# Side-chain swaps in a nanobody against ribosomal protein bS20

The binder covers a helical surface of bS20, a protein of the bacterial small ribosomal subunit, where lysines lie among leucines, alanines and small polar residues. Every structure and outcome here is a model's prediction, not an experimental result.

Target: MPNIKSAEKRVKQSEKRRIRNASQKSALRTAVKAAEVATTQNDVEKAKDALLNATKKLDKAVTKGLLHKNAAARKKSRLAKKVNALSAQA

Starting nanobody: DVQLVESGGGLVQPGGSLRLSCAASESIDSTDVMAWYRQGPGEQRELVAVIFGDGFPWYADSVKGRFTISRDNAKNMVYLLMSNLRPEDTAVYYCNRNFGPPWGQGTQVTVSS

Predicted starting complex, target first:
Amino acid sequence: MPNIKSAEKRVKQSEKRRIRNASQKSALRTAVKAAEVATTQNDVEKAKDALLNATKKLDKAVTKGLLHKNAAARKKSRLAKKVNALSAQA
Amino acid sequence: DVQLVESGGGLVQPGGSLRLSCAASESIDSTDVMAWYRQGPGEQRELVAVIFGDGFPWYADSVKGRFTISRDNAKNMVYLLMSNLRPEDTAVYYCNRNFGPPWGQGTQVTVSS
């Protein structure tokens, strides 16, 4: 008799990881988008707050293996420059 | 890449003050977001303070009211003035440009009686 319960446990554990990873990646995309949206709305204070929130989530995503550190660094740098440019126009 | 050299760390008693300095090897300007991170023993590196190109600062809640970040673009310097230091402020402090690499060696701050 094949080990059906062991296979079912493996599938359920794999599904839990997939759902958790998808939720974490979705939260990350939402935070990055919020920073980008705030810069397009010329709301400097909201843009700074969204940038800091996105930065924290990007750093955590790297630690959790959801994102490569180089990809995170590029996203953080691009967002920071956009927010900084918005602030400098004053 | 810009090299960042942190200095000014040391051993200090609780309630004491230190000023950290960060020298950049190349020009920093109003398009750069400068920051200080810290990493305590066994901890992940955490963002402590940010100073945007227009001079606007941001601080983590744990240091707000005690730490002051500043920048002098003409001298390619960033500073962190730390007051009323607590044992939990013990960490290696890293200067950072635009939230990405490269990282410097950091400067050790130890707060102990």

Numbering is sequential along each chain, not by an antibody scheme. Swaps are always in the binder, and each candidate is compared with the parent sequence, the best design so far.

## F56W and G100M

Which way does predicted binding move with F56W and G100M? Upward, and both swaps carry forward. In CDR2, tryptophan keeps phenylalanine's contact with target K48. In CDR3, glycine only grazes target A73, whereas methionine rests against A73 and S77, though binder F99 loses its backbone hydrogen bond to target K76. The added coverage may help, but neither swap is tested alone.

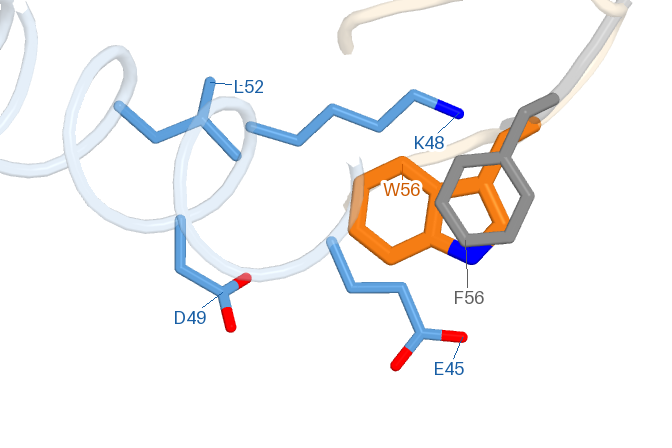
F56W beside target K48 and L52, with the old side chain gray, the new one orange and target residues blue. Dashes in these pictures mark polar contacts in a single prediction; the text follows the consensus of the predictions, so the two can differ.

## F52L

Does F52L improve the modelled fit? Yes, greatly, and it joins the parent sequence. The CDR2 phenylalanine touches target K48, L51, L52 and V83, while leucine keeps only K48. Elsewhere, binder N98 gains a backbone hydrogen bond to target S77, and binder D54 stops resting against target S87. Perhaps the smaller hydrophobic side chain lets the loops settle better.

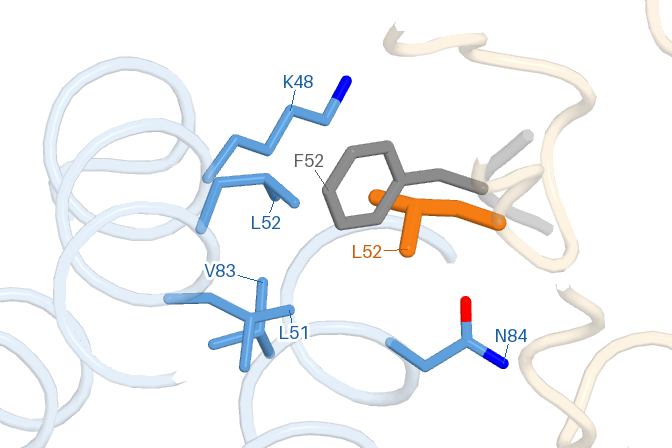
F52L near target K48, L51, L52 and V83.

## W58M

Weaker or stronger in the prediction: the binder with W58M? Stronger, so the swap stays. This CDR2 position trades target L52 and K56 for K48. Binder V50 and W56 also leave target L52, while framework L47 reaches target T55. Flexible methionine may suit the hydrocarbon stem of K48.

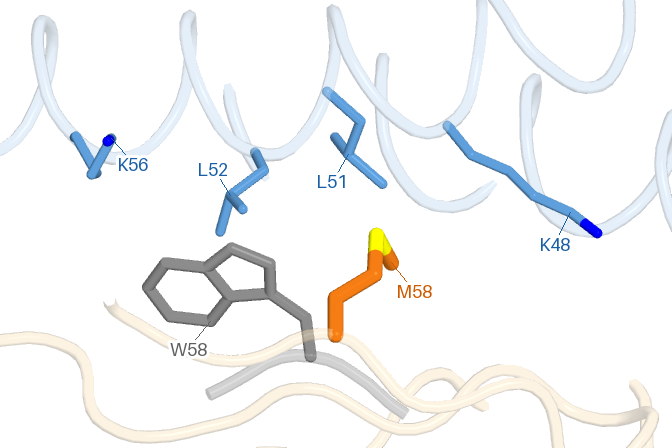
W58M with target K48, L52 and K56.

## T31Q and M100Q

In which direction do T31Q and M100Q shift computed binding? Neither, so the parent sequence stands. Position 31 in CDR1 still bonds to target N84 through its backbone, which needs no particular side chain. Glutamine at 100, similar in reach to methionine, still covers target A73 and S77.

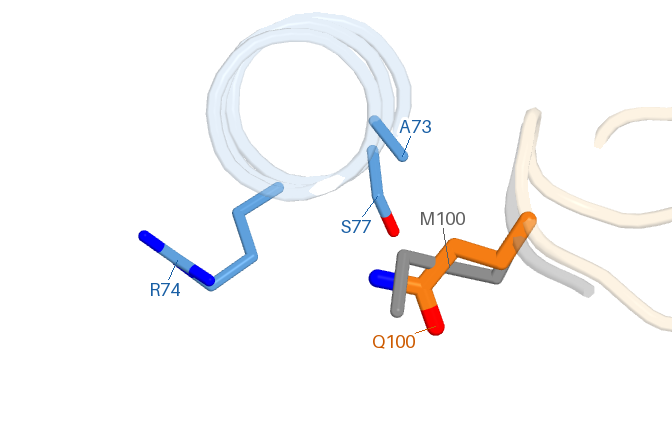
M100Q beside target A73 and S77.

## F99Y

Does F99Y improve predicted complementarity? No, it is about the same, and the swap is not kept. Tyrosine preserves this CDR3 ring's contacts with target T55, K76 and A80 and adds S77. The extra hydroxyl seems merely tolerated.

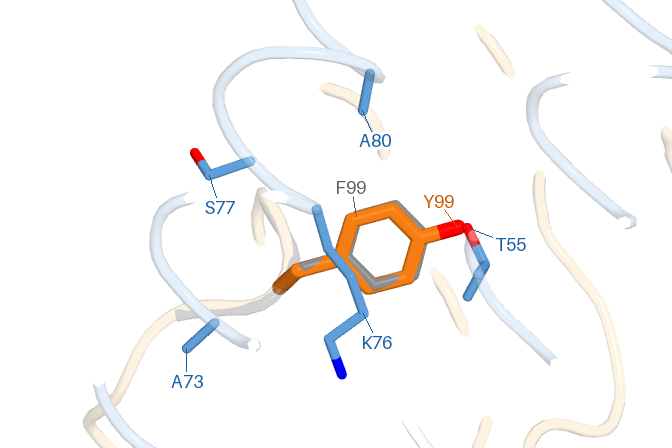
F99Y among target T55, K76, S77 and A80.

## L52Y

Is the binder with L52Y expected to be weaker or stronger? Much weaker. Tyrosine adds target L51 and V83 to leucine's K48 contact, and binder M58 reaches target D49. Binder D54 exchanges its hydrogen bond to target S87 for a salt bridge with K48. Like phenylalanine, this ring touches more yet fares worse, suggesting it is too bulky.

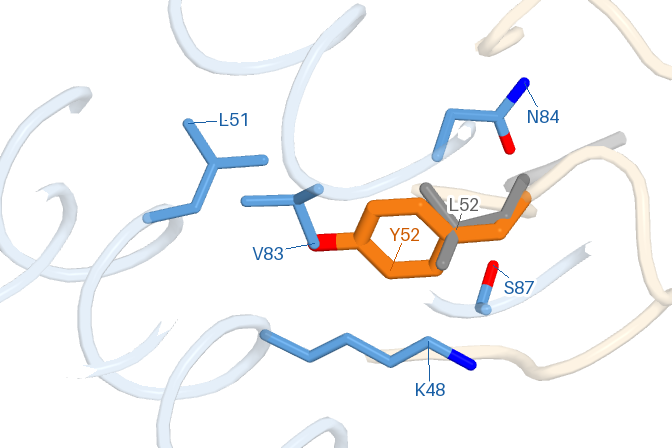
L52Y near target K48, L51 and V83.

## N98Y

Where does N98Y take predicted binding? Downward. The CDR3 asparagine touches target K81 and makes a backbone hydrogen bond to S77. Tyrosine lies across S77, A80 and K81 but loses that bond, a cost that binder F99's restored bond to target K76 apparently does not repay.

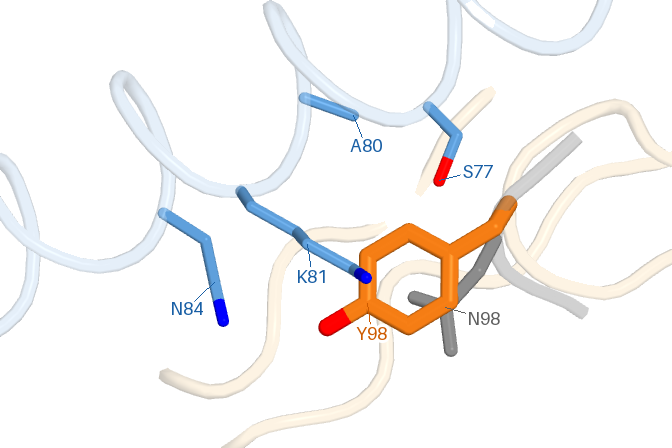
N98Y with target S77, A80 and K81.

## D32R and F99I

Do D32R and F99I improve the computed interface? No, it worsens greatly. The CDR1 aspartate only skims target K81 and N84, and arginine skims just N84. Isoleucine at 99 retains target K76 and A80 but loses T55, and binder T31 loses its bond to N84. Either positive charge near a lysine or the missing ring could be responsible.

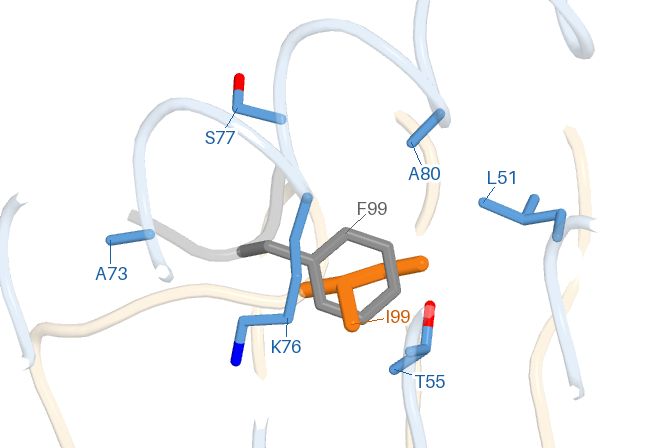
F99I near target T55, K76 and A80.

## L52F and M100R

Weaker or stronger, as modelled: the binder with L52F and M100R? Far weaker. Phenylalanine leaves target K48 for L51 and V83, and arginine hardly reaches A73 and S77, which methionine covers. Binder Y37 loses its contact with target D59 and its hydrogen bond to K76, and binder V33 leaves target N84. The earlier F52L result casts suspicion on the ring, though arginine may contribute.

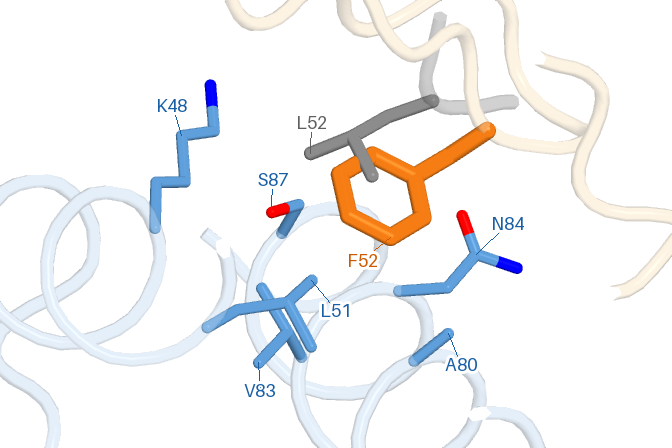
L52F with target K48, L51 and V83.

## V33W

Which way does predicted binding go with V33W? Sharply downward. The CDR1 valine nestles against target A80 and N84, while the tryptophan candidate cannot be placed reliably on the target. There is probably too little room for so large a ring.

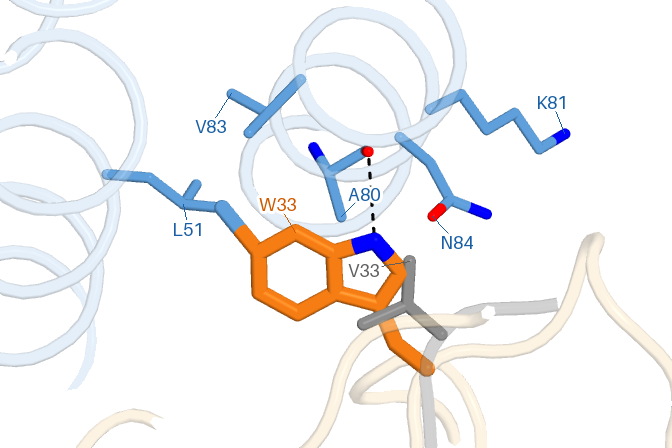
V33W beside target A80 and N84.

## V33T

Does V33T improve the modelled fit? No, it worsens. Threonine, shaped like valine, keeps target A80 and hydrogen bonds to N84. However, binder S30 loses its own bond to N84, binder L47 leaves target T55, and binder D54 trades its S87 bond for a K48 salt bridge. The site appears to prefer a side chain both small and nonpolar.

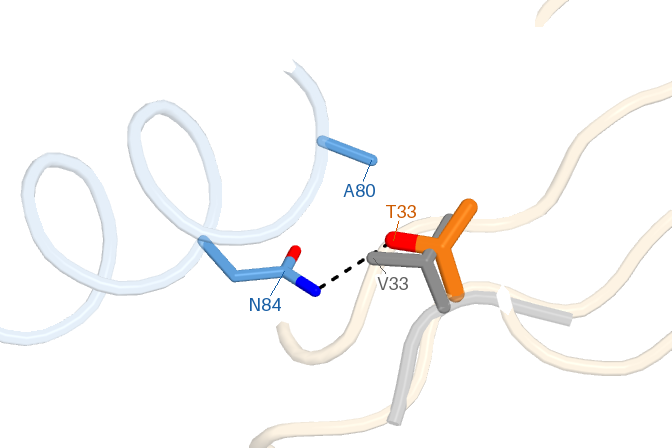
V33T against target A80 and N84.

## Y59F

Is predicted binding weaker or stronger with Y59F? Neither, and the parent sequence stays. Both CDR2 rings only brush target L52, so the hydroxyl probably matters little to the interface.

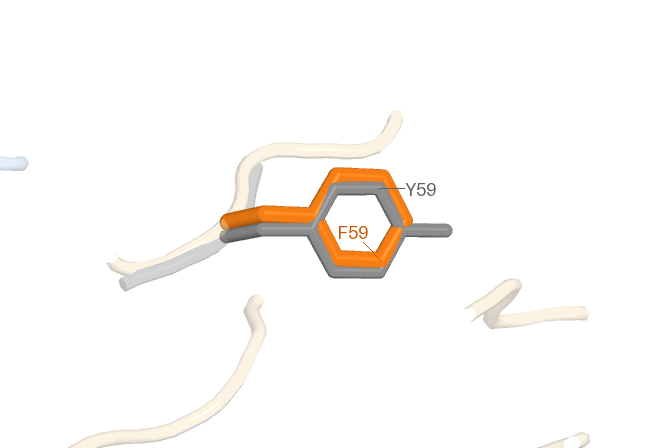
Y59F, with no target residue close enough to be drawn.

## L52K and D54E

In which direction do L52K and D54E move computed binding? Steeply downward, with no dependable placement of the binder. In the parent sequence, binder L52 touches target K48 and binder D54 hydrogen bonds to target S87. A lysine beside K48 could be repelled, and the longer glutamate might miss S87, but the effects cannot be separated.

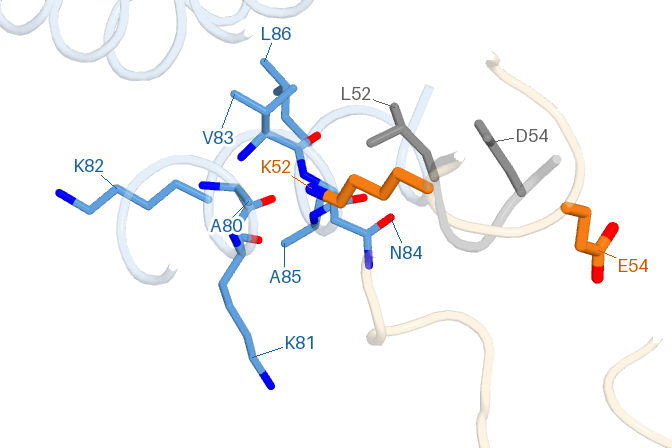
L52K and D54E laid onto the parent sequence's pose, near target residues A80 through L86.

## S30E and F99E

Do S30E and F99E improve predicted complementarity? No, it falls greatly, and the binder's position becomes uncertain. In the parent sequence, the S30 backbone bonds to target N84, and F99 covers target T55, K76 and A80. Acids might seem suited to a lysine-rich target, but losing that hydrophobic ring plausibly costs more, and S30E may share the blame.

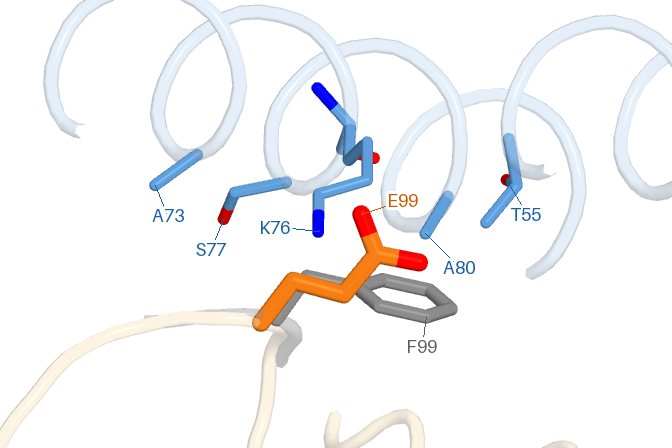
F99E laid onto the parent sequence's pose, near target T55, K76 and A80.

## G53Q

Weaker or stronger in the model: the binder with G53Q? Weaker. Glutamine keeps the CDR2 glycine's backbone bond to target N84, bonds to that residue's backbone too, and touches A88. Neighboring binder D54 still meets target S87 but loses the hydrogen bond. The loop may need glycine's small size or backbone freedom.

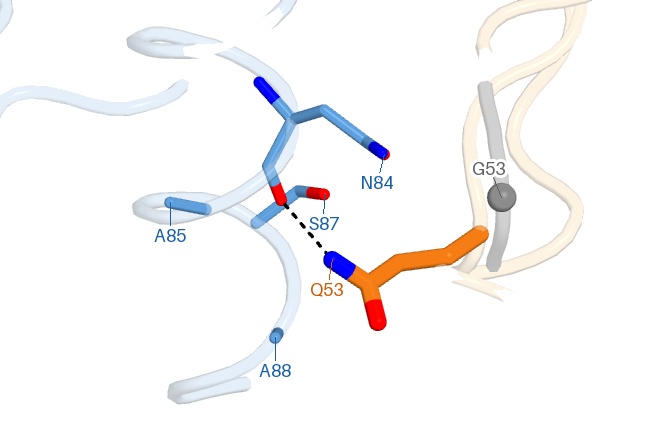
G53Q with target N84, S87 and A88.

## L52Q

Where does L52Q take expected binding? Far downward. Leucine's firm contact with target K48 gives way to glancing ones with K48, L51, A80, V83 and N84. A polar amide probably suits this largely hydrophobic patch poorly.

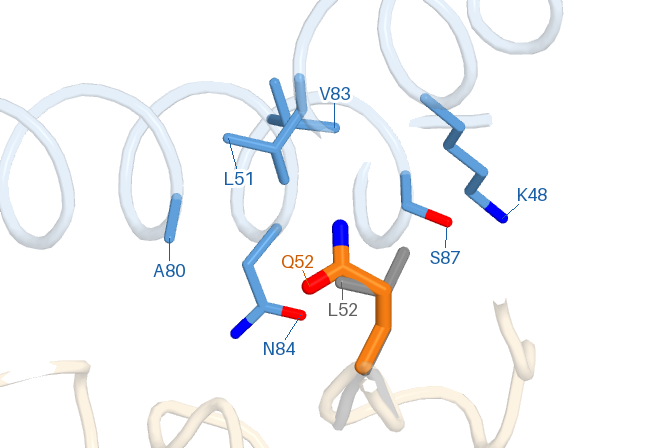
L52Q among target K48, L51, A80, V83 and N84.

## G53A and N98G

Do G53A and N98G improve the computed fit? No, it worsens. Alanine retains the backbone bond to target N84, but glycine at 98 loses both the S77 bond and the K81 contact. A looser CDR3, a more crowded CDR2 or both could explain the decline.

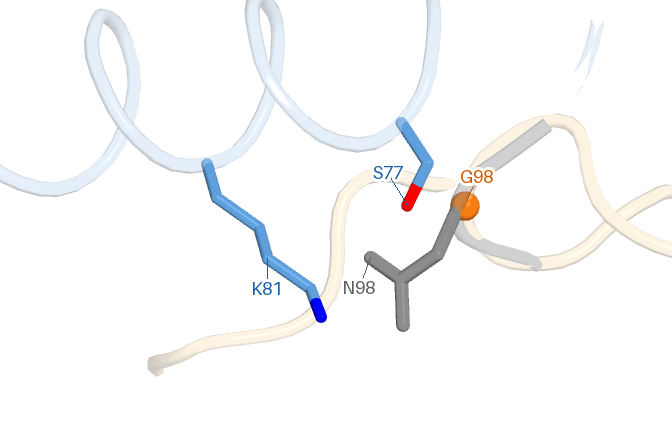
N98G near target S77 and K81.

## N98K

Is the binder with N98K predicted to be weaker or stronger? Neither, so the parent sequence remains. Lysine gives up target K81, and binder T31 loses its bond to N84, but the backbone bond to target S77 survives. That bond, missing with tyrosine and glycine, may be what matters at 98.

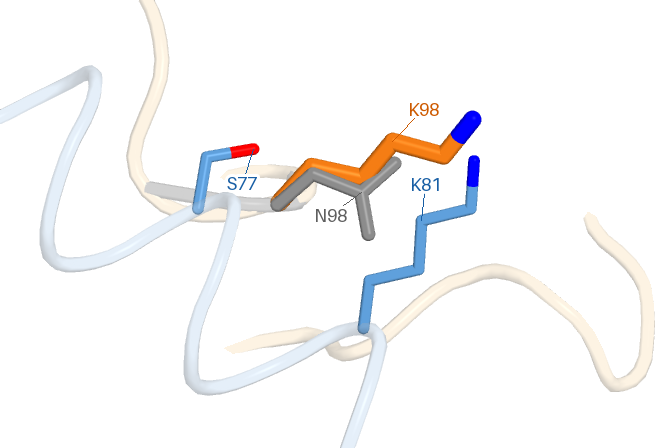
N98K beside target S77 and K81.

## The best design and what bS20 favors

The best design carries F52L, F56W, W58M and G100M. Its interface is modelled with confidence, and its predicted binding is far better than the starting nanobody's.

Final sequence: DVQLVESGGGLVQPGGSLRLSCAASESIDSTDVMAWYRQGPGEQRELVAVILGDGWPMYADSVKGRFTISRDNAKNMVYLLMSNLRPEDTAVYYCNRNFMPPWGQGTQVTVSS

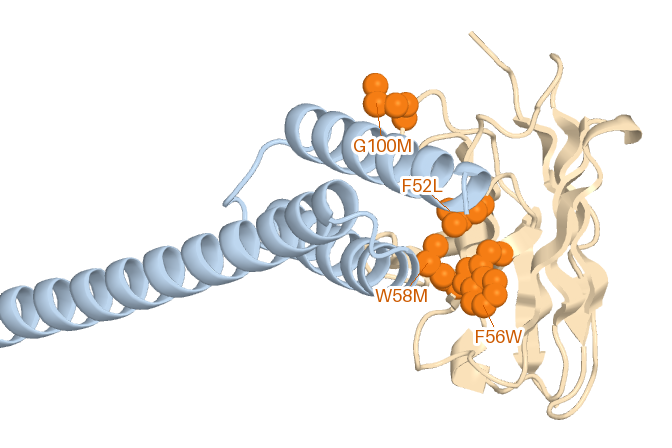
The whole final complex, with the target pale blue, the binder pale orange and the changed side chains as orange spheres.

The predictions favor hydrophobic side chains around target K48: leucine at binder position 52, methionine at 58 and a ring at 56. Near target N84, they favor valine at 33 and glycine at 53, with backbone hydrogen bonds from 30, 31 and 53, and D54 bonding to target S87.

In CDR3, they favor a residue at 98 that keeps the backbone bond to target S77, an aromatic ring at 99 over T55, K76 and A80, and methionine or perhaps glutamine at 100 over A73 and S77. Framework Y37, Q44 and L47 complete the interface, meeting target D59, K76, T63 and T55.

The predictions argue against rings or polar side chains at 52, bulk or polarity at 33, and probably any enlargement of 53. They give no support to adding acids simply because the target is basic, and they repeatedly favor a well-sized side chain over one that touches more residues.